Antibody recognition of a DHHA1 domain-containing protein

The target is a DHHA1 domain-containing protein from Gammaproteobacteria, possibly one domain of a longer chain. Its site spans helices, strands and a glycine-rich loop. The binder is an antibody Fv with a heavy chain (HC) and a light chain (LC).

Target sequence: MKRRLVIGGHDVPVASLPYTLTSDAGHLMAQGETFAACYWDTPDGRVFSLRSADEGLDVSEIAKQYGGGGHRNASGFRVPFGHELTK

Starting Fv: VH: QVQLQQSGTELVMPGASVKMSCKASGYTFTNFDMHWVKQRPGQGLEWIGSIYPEDGDTSHNEKFKGKATLTVDESSSTAYMQLSSLTSEDSAVYFCSRMLPGEFYLDYWGQGTSVTVSS VL: DIVLTQSPAILSVSPGERVSFSCRASQNIYNFLHWYQQRTNESPRLIIKYASSLASGIPSRFSGSGSGTDFTLSINSVESEDIADYYCQQGYGGKFTFGGGTKLELK

Modelled complex:
């Protein structure tokens, strides 16, 4: 499933995908964007996997806004169900 | 089935370097961070650092900067850690463990590599 | 750095008893606290993630609770296979720390 959300103040492409696909799909979706996100749901909430191209944003700084982190081009965070990003 | 197979026991001289390996199988190597954790005999766990195989980006516990060098070989799905300027404080078991970027727990662990620095 | 303080250092129990392990963080880490079991001569094994979520394949006698700075791991009826060291770990902000561990042993 693919759509757009505002994450960390940026309007970005988002897709619901199994975690095994998130790196490849996120990289393709991030071309021409500030970054892209993939997510999957767990019993604990929604996990977001962020990817950016070298030209895009440092997604570790985006993820930190939600208590997550990672690397410049690959980061993530989790939000509980009921959070704005789960709607 | 996810497996992390680590290289064998190392007996080394003080002042030397050692390079150990962690071969991953059962998953897409470039999709996960690889973490390294130290455990001295009878002691707790101490995080060393991590590497993201896709781009080679690393993060280190400050205590281990200059001590531990983390690298990967994507073609063999293998992560490496080199320890330099060995002292008796480096005698420990070293674990590799993986993490999905964006999660912050270590879901699969290697069996550990024992390093003994002779006195 | 975020410091995790585990207490007590050693828990001595009889089989079938309920036990609780404490982990306290030096600052608010929300629910980003995870628990590991390490049996003698084995690698650590993830048992609880995000304070309260049971990891895959872990028996239901294990449970976790807490948020913020105060976290608890519980075993509601200890079995002999549960004899191990237990560690809490946090990765908030992408840098990892472990607690000092609590040893669970038989009386």
């Amino acid at each position: 499933m693919k759509r757009r959300l505002v994450i960390g103040g940026h309007d970005v492409p988002v897709a619901s995908l199994p975690y095994t696909l998130t790196s490849d799909a996120g990289h393709l979706m991030a071309q021409g964007e500030t970054f892209a996100a993939c997510y999957w749901d767990t019993p604990d909430g929604r996990v977001f996997s962020l990817r950016s191209a070298d030209e895009g944003l440092d997604v570790s700084e985006i993820a930190k806004q939600y208590g997550g982190g990672g690397h410049r081009n690959a980061s993530g965070f989790r939000v509980p169900f009921g959070h704005e990003l789960t709607k | 089935q996810v497996q992390l197979q680590q290289s064998g026991t190392e007996l080394v001289m003080p002042g030397a370097s050692v390079k150990m390996s962690c071969k991953a199988s059962g998953y897409t190597f470039t999709n996960f961070d690889m973490h390294w954790v130290k455990q001295r005999p009878g002691q707790g766990l101490e995080w060393i650092g991590s590497i993201y195989p896709e781009d080679g980006d690393t993060s280190h516990n400050e205590k281990f900067k200059g001590k531990a060098t983390l690298t990967v070989d994507e073609s063999s799905s293998t992560a490496y850690m080199q320890l330099s300027s060995l002292t008796s404080e480096d005698s420990a078991v070293y674990f590799c463990s993986r993490m999905l970027p964006g999660e912050f727990y270590l879901d699969y662990w290697g069996q550990g590599t024992s390093v003994t620095v002779s006195s | 750095d975020i410091v995790l303080t585990q207490s007590p250092a050693i828990l001595s129990v009889s089989p079938g008893e309920r036990v609780s392990f404490s982990c306290r963080a030096s600052q608010n880490i929300y629910n980003f606290l995870h628990w590991y079991q390490q049996r003698t001569n084995e690698s650590p094994r993830l048992i609880i993630k995000y304070a309260s979520s049971l990891a895959s394949g872990i028996p239901s006698r294990f449970s976790g609770s807490g948020s913020g700075t105060d976290f608890t791991l519980s075993i509601n009826s200890v079995e002999s296979e549960d004899i191990a060291d237990y560690y809490c770990q946090q990765g908030y902000g992408g840098k990892f720390t472990f607690g000092g561990g609590t040893k669970l042993e038989l009386k």

Numbering is sequential along each chain, and residues without HC or LC belong to the target. All structures are computed, and every statement about binding is a prediction drawn from them, not a measurement.

At the start, the HC meets helical Y19 and S23, strand residues W40, V47 and A74, and loop residues G68, G69 and H71. The LC meets D44, G67 and R78. Each candidate is made from, and compared with, the current lead, initially the starting Fv.

1. LC F32M with LC Y92L is expected to give a weaker binder. Both original rings, in CDR-L1 and CDR-L3, rest against G67, and without them the model finds no reliable pose. Flat rings may cover exposed glycine backbone better than aliphatic chains do.

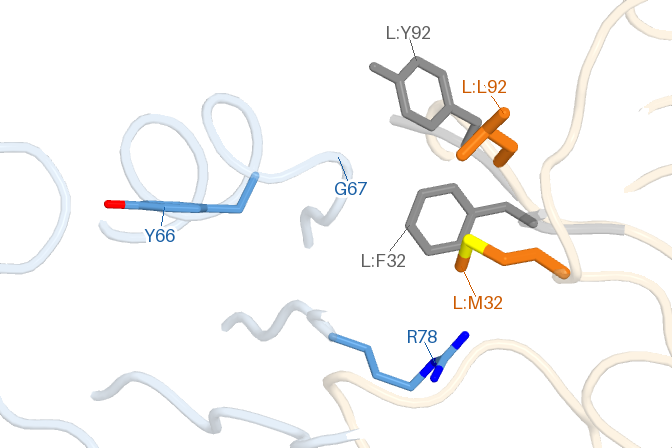
LC F32M and LC Y92L near Y66, G67 and R78, with old side chains gray, new ones orange and target residues blue. In every panel, a dashed line is a polar contact in that particular model; some don't hold up in repeat predictions, and the text doesn't count them.

2. The candidate carrying HC D33Y and HC P101E ranks lower. HC D33 in CDR-H1 hydrogen-bonds to H71, while HC P101 in CDR-H3 only grazes A74. The variant's placement is uncertain. Losing a compact partner for histidine could be responsible, as could adding a charge beside the strands.

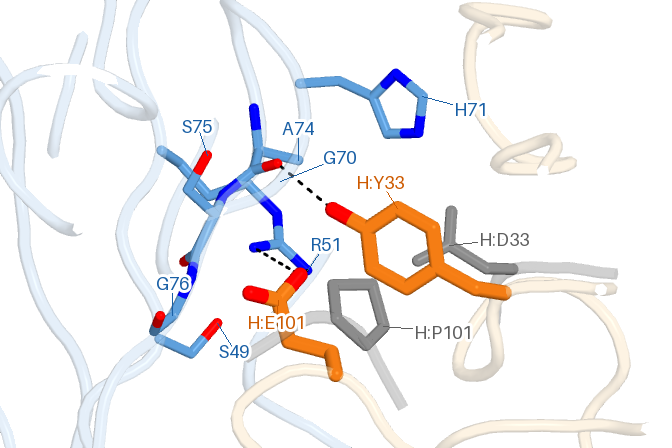
HC P101E and HC D33Y near R51, H71 and A74.

3. Together, HC L100Y and LC Y50K are strongly disfavored by the calculation. HC L100 lies against Y19 and W40, and LC Y50 in CDR-L2 against R78. No dependable complex emerges, but tyrosine may crowd the aromatic patch, and lysine may repel the arginine.

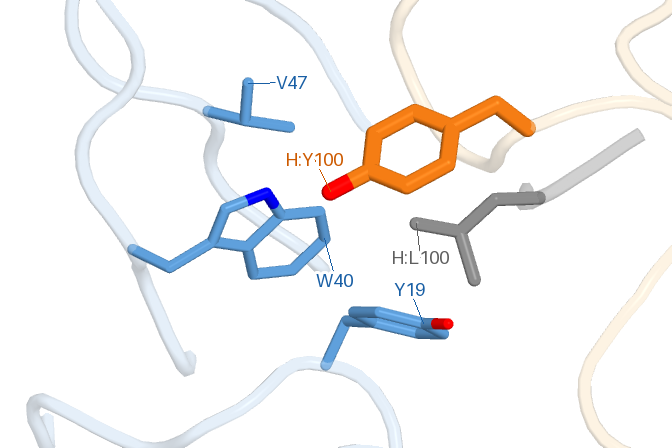
HC L100Y, laid onto the earlier design's pose, near Y19, W40 and V47.

4. HC F104N alone is expected to reduce affinity. The CDR-H3 phenylalanine covers G68 and G69, whereas the asparagine variant cannot be placed with confidence. A small polar amide seems a poor replacement in this setting, though that does not establish a need for a ring.

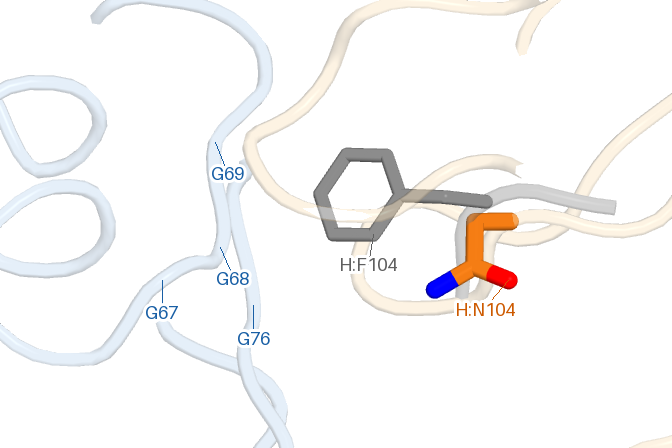
HC F104N beside G67, G68, G69 and G76.

5. With HC G102F and LC Y50E, the Fv is less likely to bind, by the model. HC G102 skims S75, G76 and F77, where a ring may not fit. Glutamate could in principle pair with R78, but the pose is too doubtful to show it.

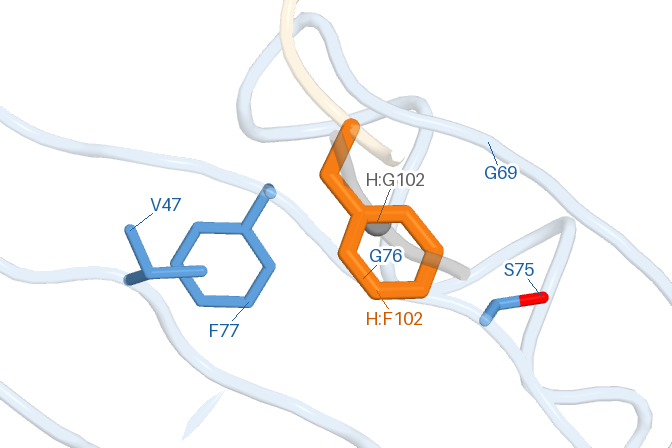
HC G102F near V47, S75, G76 and F77.

6. Pairing LC F32L with LC Y50E also ranks lower. The swaps remove the rings lying against G67 and R78, and the binding mode is unresolved. Glutamate's attraction to R78 might be offset by nearby D44, although neither candidate carrying it isolates its effect.

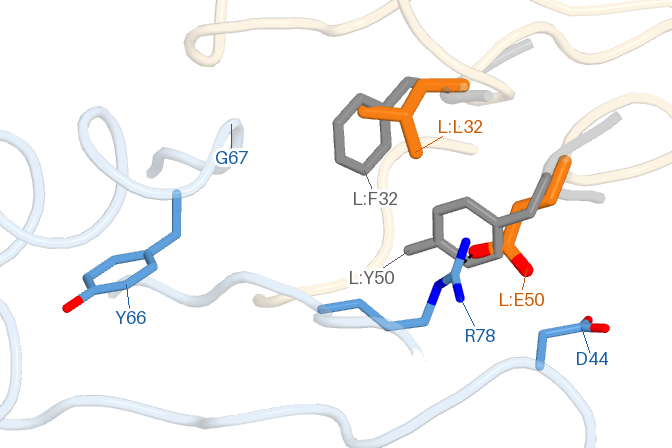
LC F32L and LC Y50E near D44, G67 and R78.

7. The calculation disfavors HC D33Y combined with LC F32W. Tyrosine again replaces the hydrogen-bond partner of H71, while tryptophan enlarges the ring over G67. With no trustworthy pose, the cost cannot be divided between them, but added bulk may suit neither spot.

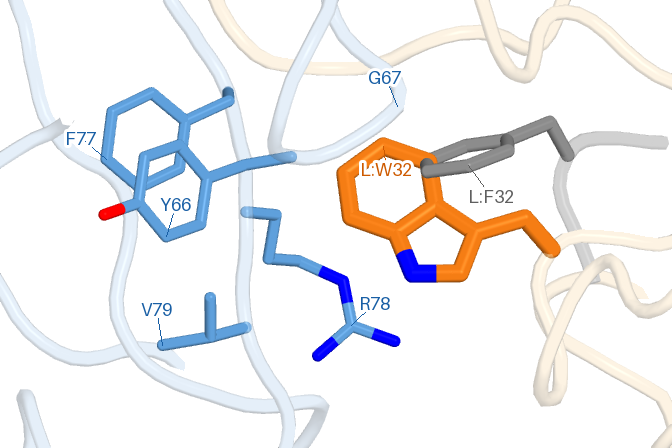
LC F32W near Y66, G67, F77 and R78.

8. HC F32V with HC P101I is expected to be a stronger binder and becomes the current lead. Valine keeps the contact with Y19. Where proline scarcely reached the target, isoleucine packs against Y19 and S75, and its backbone hydrogen-bonds to Y19. Unlike proline, it has a backbone NH to donate, which may help. Elsewhere, HC N31 gains a backbone hydrogen bond to Y19, HC Y52 bonds to R51 and HC F104 reaches F77, while HC L100 leaves W40. The gain belongs to the pair.

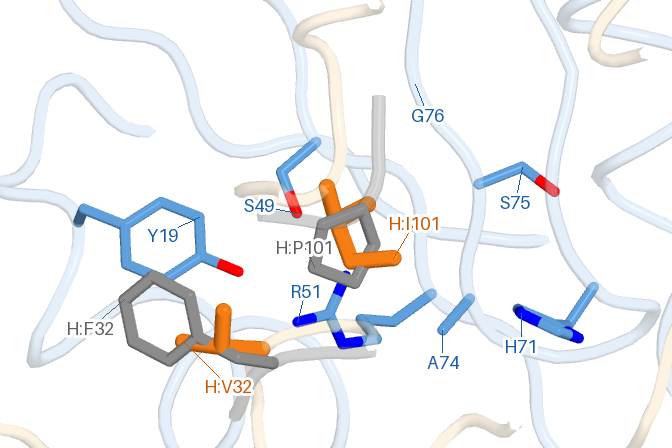
HC P101I and HC F32V near Y19, R51, A74 and S75.

9. Adding HC S50T and LC Y50W is expected to reduce affinity. Threonine, like serine, only brushes H71 from CDR-H2, and tryptophan lies against D44 and R78 as tyrosine now does. However, the current lead's backbone hydrogen bond between LC G93 and G67 disappears, suggesting that extra bulk shifts the LC slightly.

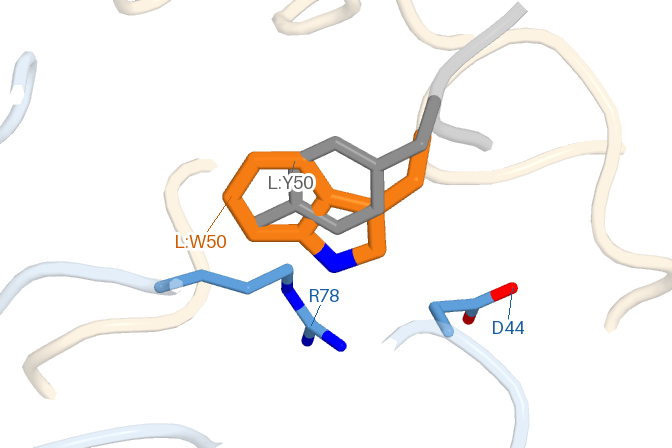
LC Y50W beside D44 and R78.

10. HC Y52I with HC I101S ranks far lower. In CDR-H2, HC Y52 bonds to R51 and covers H71 and A74, a dual role that isoleucine cannot play. Serine, meanwhile, offers little nonpolar surface to Y19 and S75. The model settles on no clear arrangement, perhaps because both contact patches are weakened.

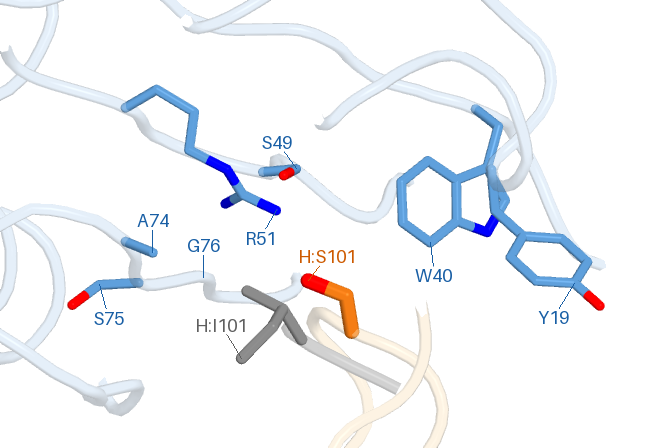
HC I101S near Y19, S49, R51 and S75.

11. A much weaker binder is expected from HC L100P with LC Y50M. Leucine's contact with Y19 and tyrosine's with D44 and R78 give way to an uncertain complex. Proline may distort CDR-H3, and methionine lacks a good hydrogen-bonding group for the charged pair.

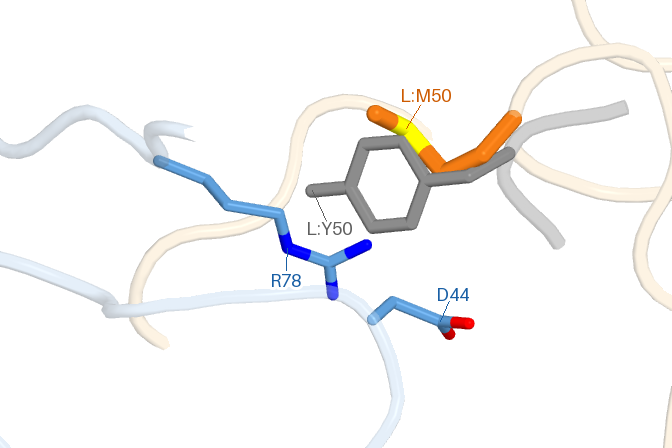
LC Y50M beside D44 and R78.

12. HC S50G and LC G93D make binding much less likely, by the model. HC S50 hardly meets H71, but LC G93 bonds backbone to backbone with G67. No convincing pose remains. Aspartate may obstruct that close approach, though glycine could also loosen CDR-H2.

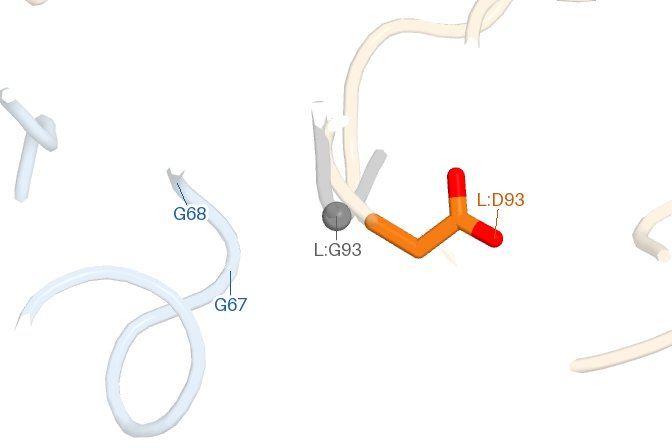
LC G93D beside G67 and G68.

13. HC E103I leaves the ranking about level and is not kept. Glutamate at this CDR-H3 position only skirts W40, T42, V47 and R78. Isoleucine packs against V47, and LC N31 gains a hydrogen bond to R78. Yet HC V32 loses its contact with Y19, as do the backbone hydrogen bonds of HC N31 and HC I101, so gains and losses plausibly cancel.

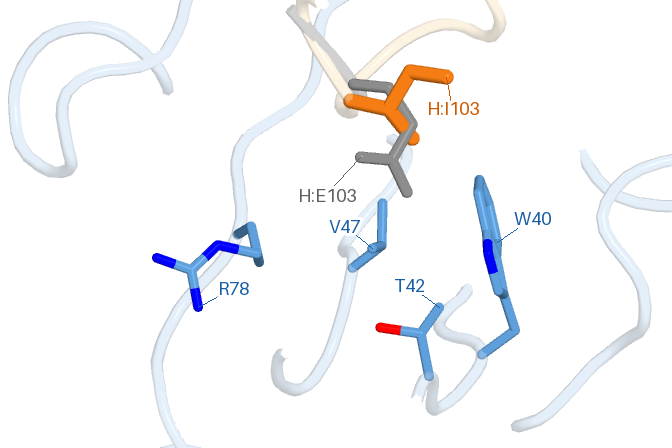
HC E103I near W40, T42, V47 and R78.

14. The calculation favors HC F104T with LC K95E, and both pass into the current lead. Phenylalanine covers G68, G69, G76 and F77, whereas threonine holds no lasting contact. Neither does lysine or glutamate at LC 95 in CDR-L3. The contacts do not explain the gain, and since asparagine at HC 104 ranks lower in candidate 4, shrinking that side chain is no general rule.

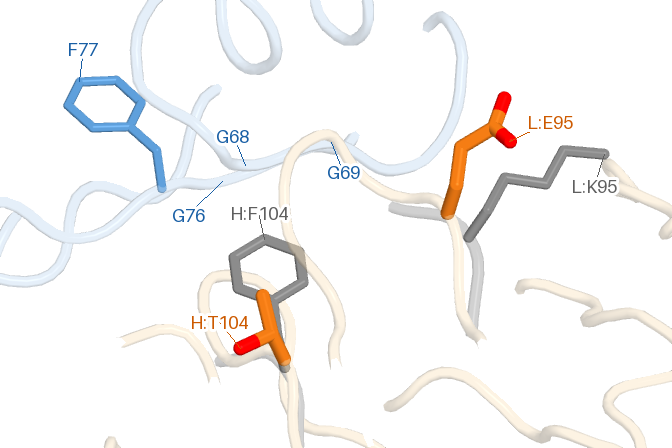
HC F104T and LC K95E, with G68, G69, G76 and F77.

15. LC N31D is expected to enhance affinity and is carried forward. The CDR-L1 asparagine has no stable partner on the target, but aspartate forms a salt bridge with R78. Because this lone swap adds charge with little change in shape, the ion pair probably accounts for the gain, despite a lost hydrogen bond from HC D57 to the R72 backbone.

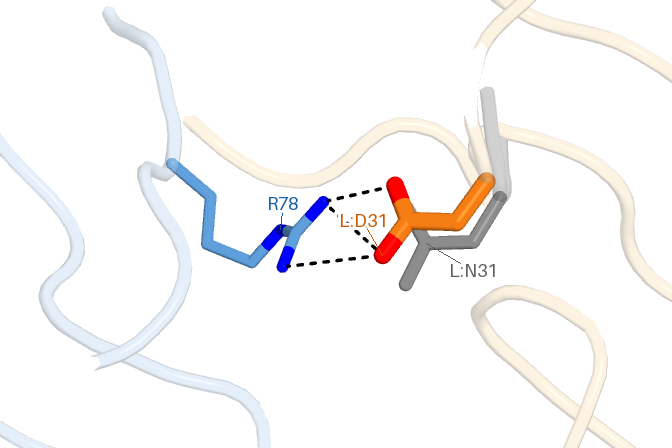
LC N31D beside R78.

16. Combining HC Y52Q and HC G102L is strongly disfavored by the calculation. Glutamine can hydrogen-bond but has no ring to lay over H71 and A74. Leucine adds bulk where glycine skims V47, F48 and G76 through R78. The pose is undetermined, and either swap could be responsible.

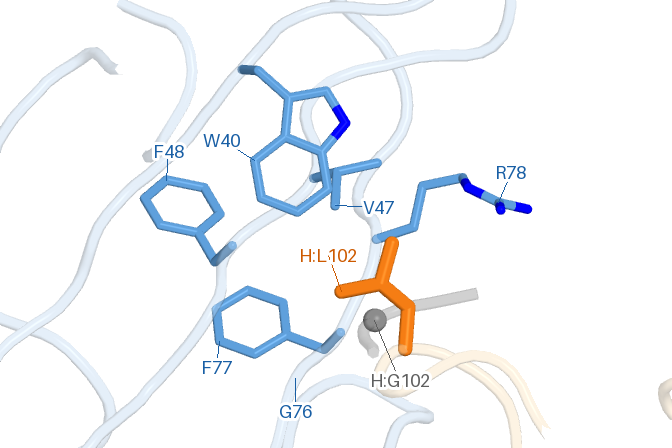
HC G102L near V47, F48, G76, F77 and R78.

17. HC D57T with LC Y50N ranks about the same, so the current lead stands. Threonine in CDR-H2 rests against H71 as aspartate does. Asparagine keeps tyrosine's packing against D44 and R78 and hydrogen-bonds to both, without net benefit. A ring therefore seems dispensable here when a neutral polar group takes over.

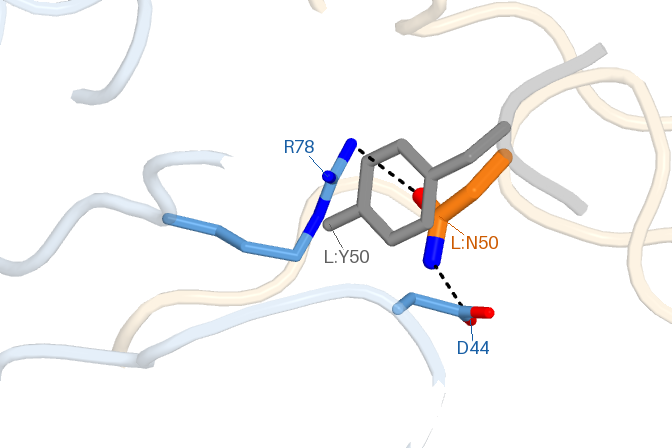
LC Y50N beside D44 and R78.

The best design overall is candidate 15, carrying HC F32V, HC P101I, HC F104T, LC N31D and LC K95E. It ranks far higher than the starting Fv, and its interface is predicted with confidence.

Final Fv: VH: QVQLQQSGTELVMPGASVKMSCKASGYTFTNVDMHWVKQRPGQGLEWIGSIYPEDGDTSHNEKFKGKATLTVDESSSTAYMQLSSLTSEDSAVYFCSRMLIGETYLDYWGQGTSVTVSS VL: DIVLTQSPAILSVSPGERVSFSCRASQNIYDFLHWYQQRTNESPRLIIKYASSLASGIPSRFSGSGSGTDFTLSINSVESEDIADYYCQQGYGGEFTFGGGTKLELK

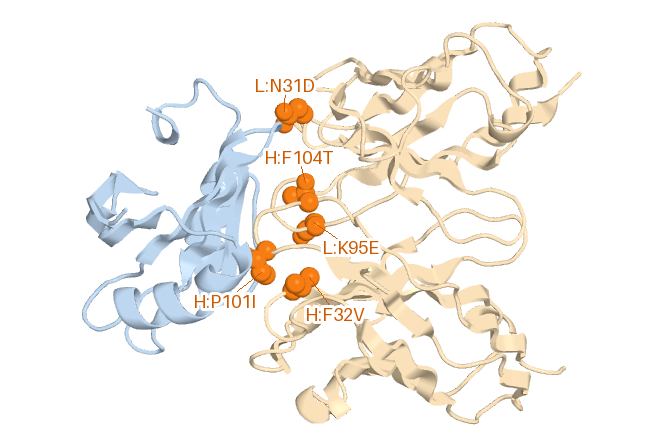
The final complex, with the target pale blue, the binder pale orange and side chains that differ from the start as orange spheres.

On the HC side, the predictions favor aliphatic side chains around Y19, supplied by HC V32, HC L100 and HC I101, with backbone hydrogen bonds from HC N31 and HC I101. Polar partners surround them: HC D33 for H71, HC E54 for S23 and H27, and HC Y52, which both bonds to R51 and covers H71 and A74.

On the LC side, they favor complementary charges, with LC D31 facing R78 and framework LC K49 facing D44, and a neutral polar residue, tyrosine or asparagine, at LC 50. The glycine-rich loop takes the rings of LC F32 and LC Y92 and backbone bonds from LC G93 and LC G94.

The predictions argue against bulk at HC 33 or HC 102, charge at LC 50, and replacing HC L100, HC Y52, LC F32 or LC G93, though these cautions all rest on paired swaps. The best-isolated gain in predicted affinity comes from placing an aspartate beside R78.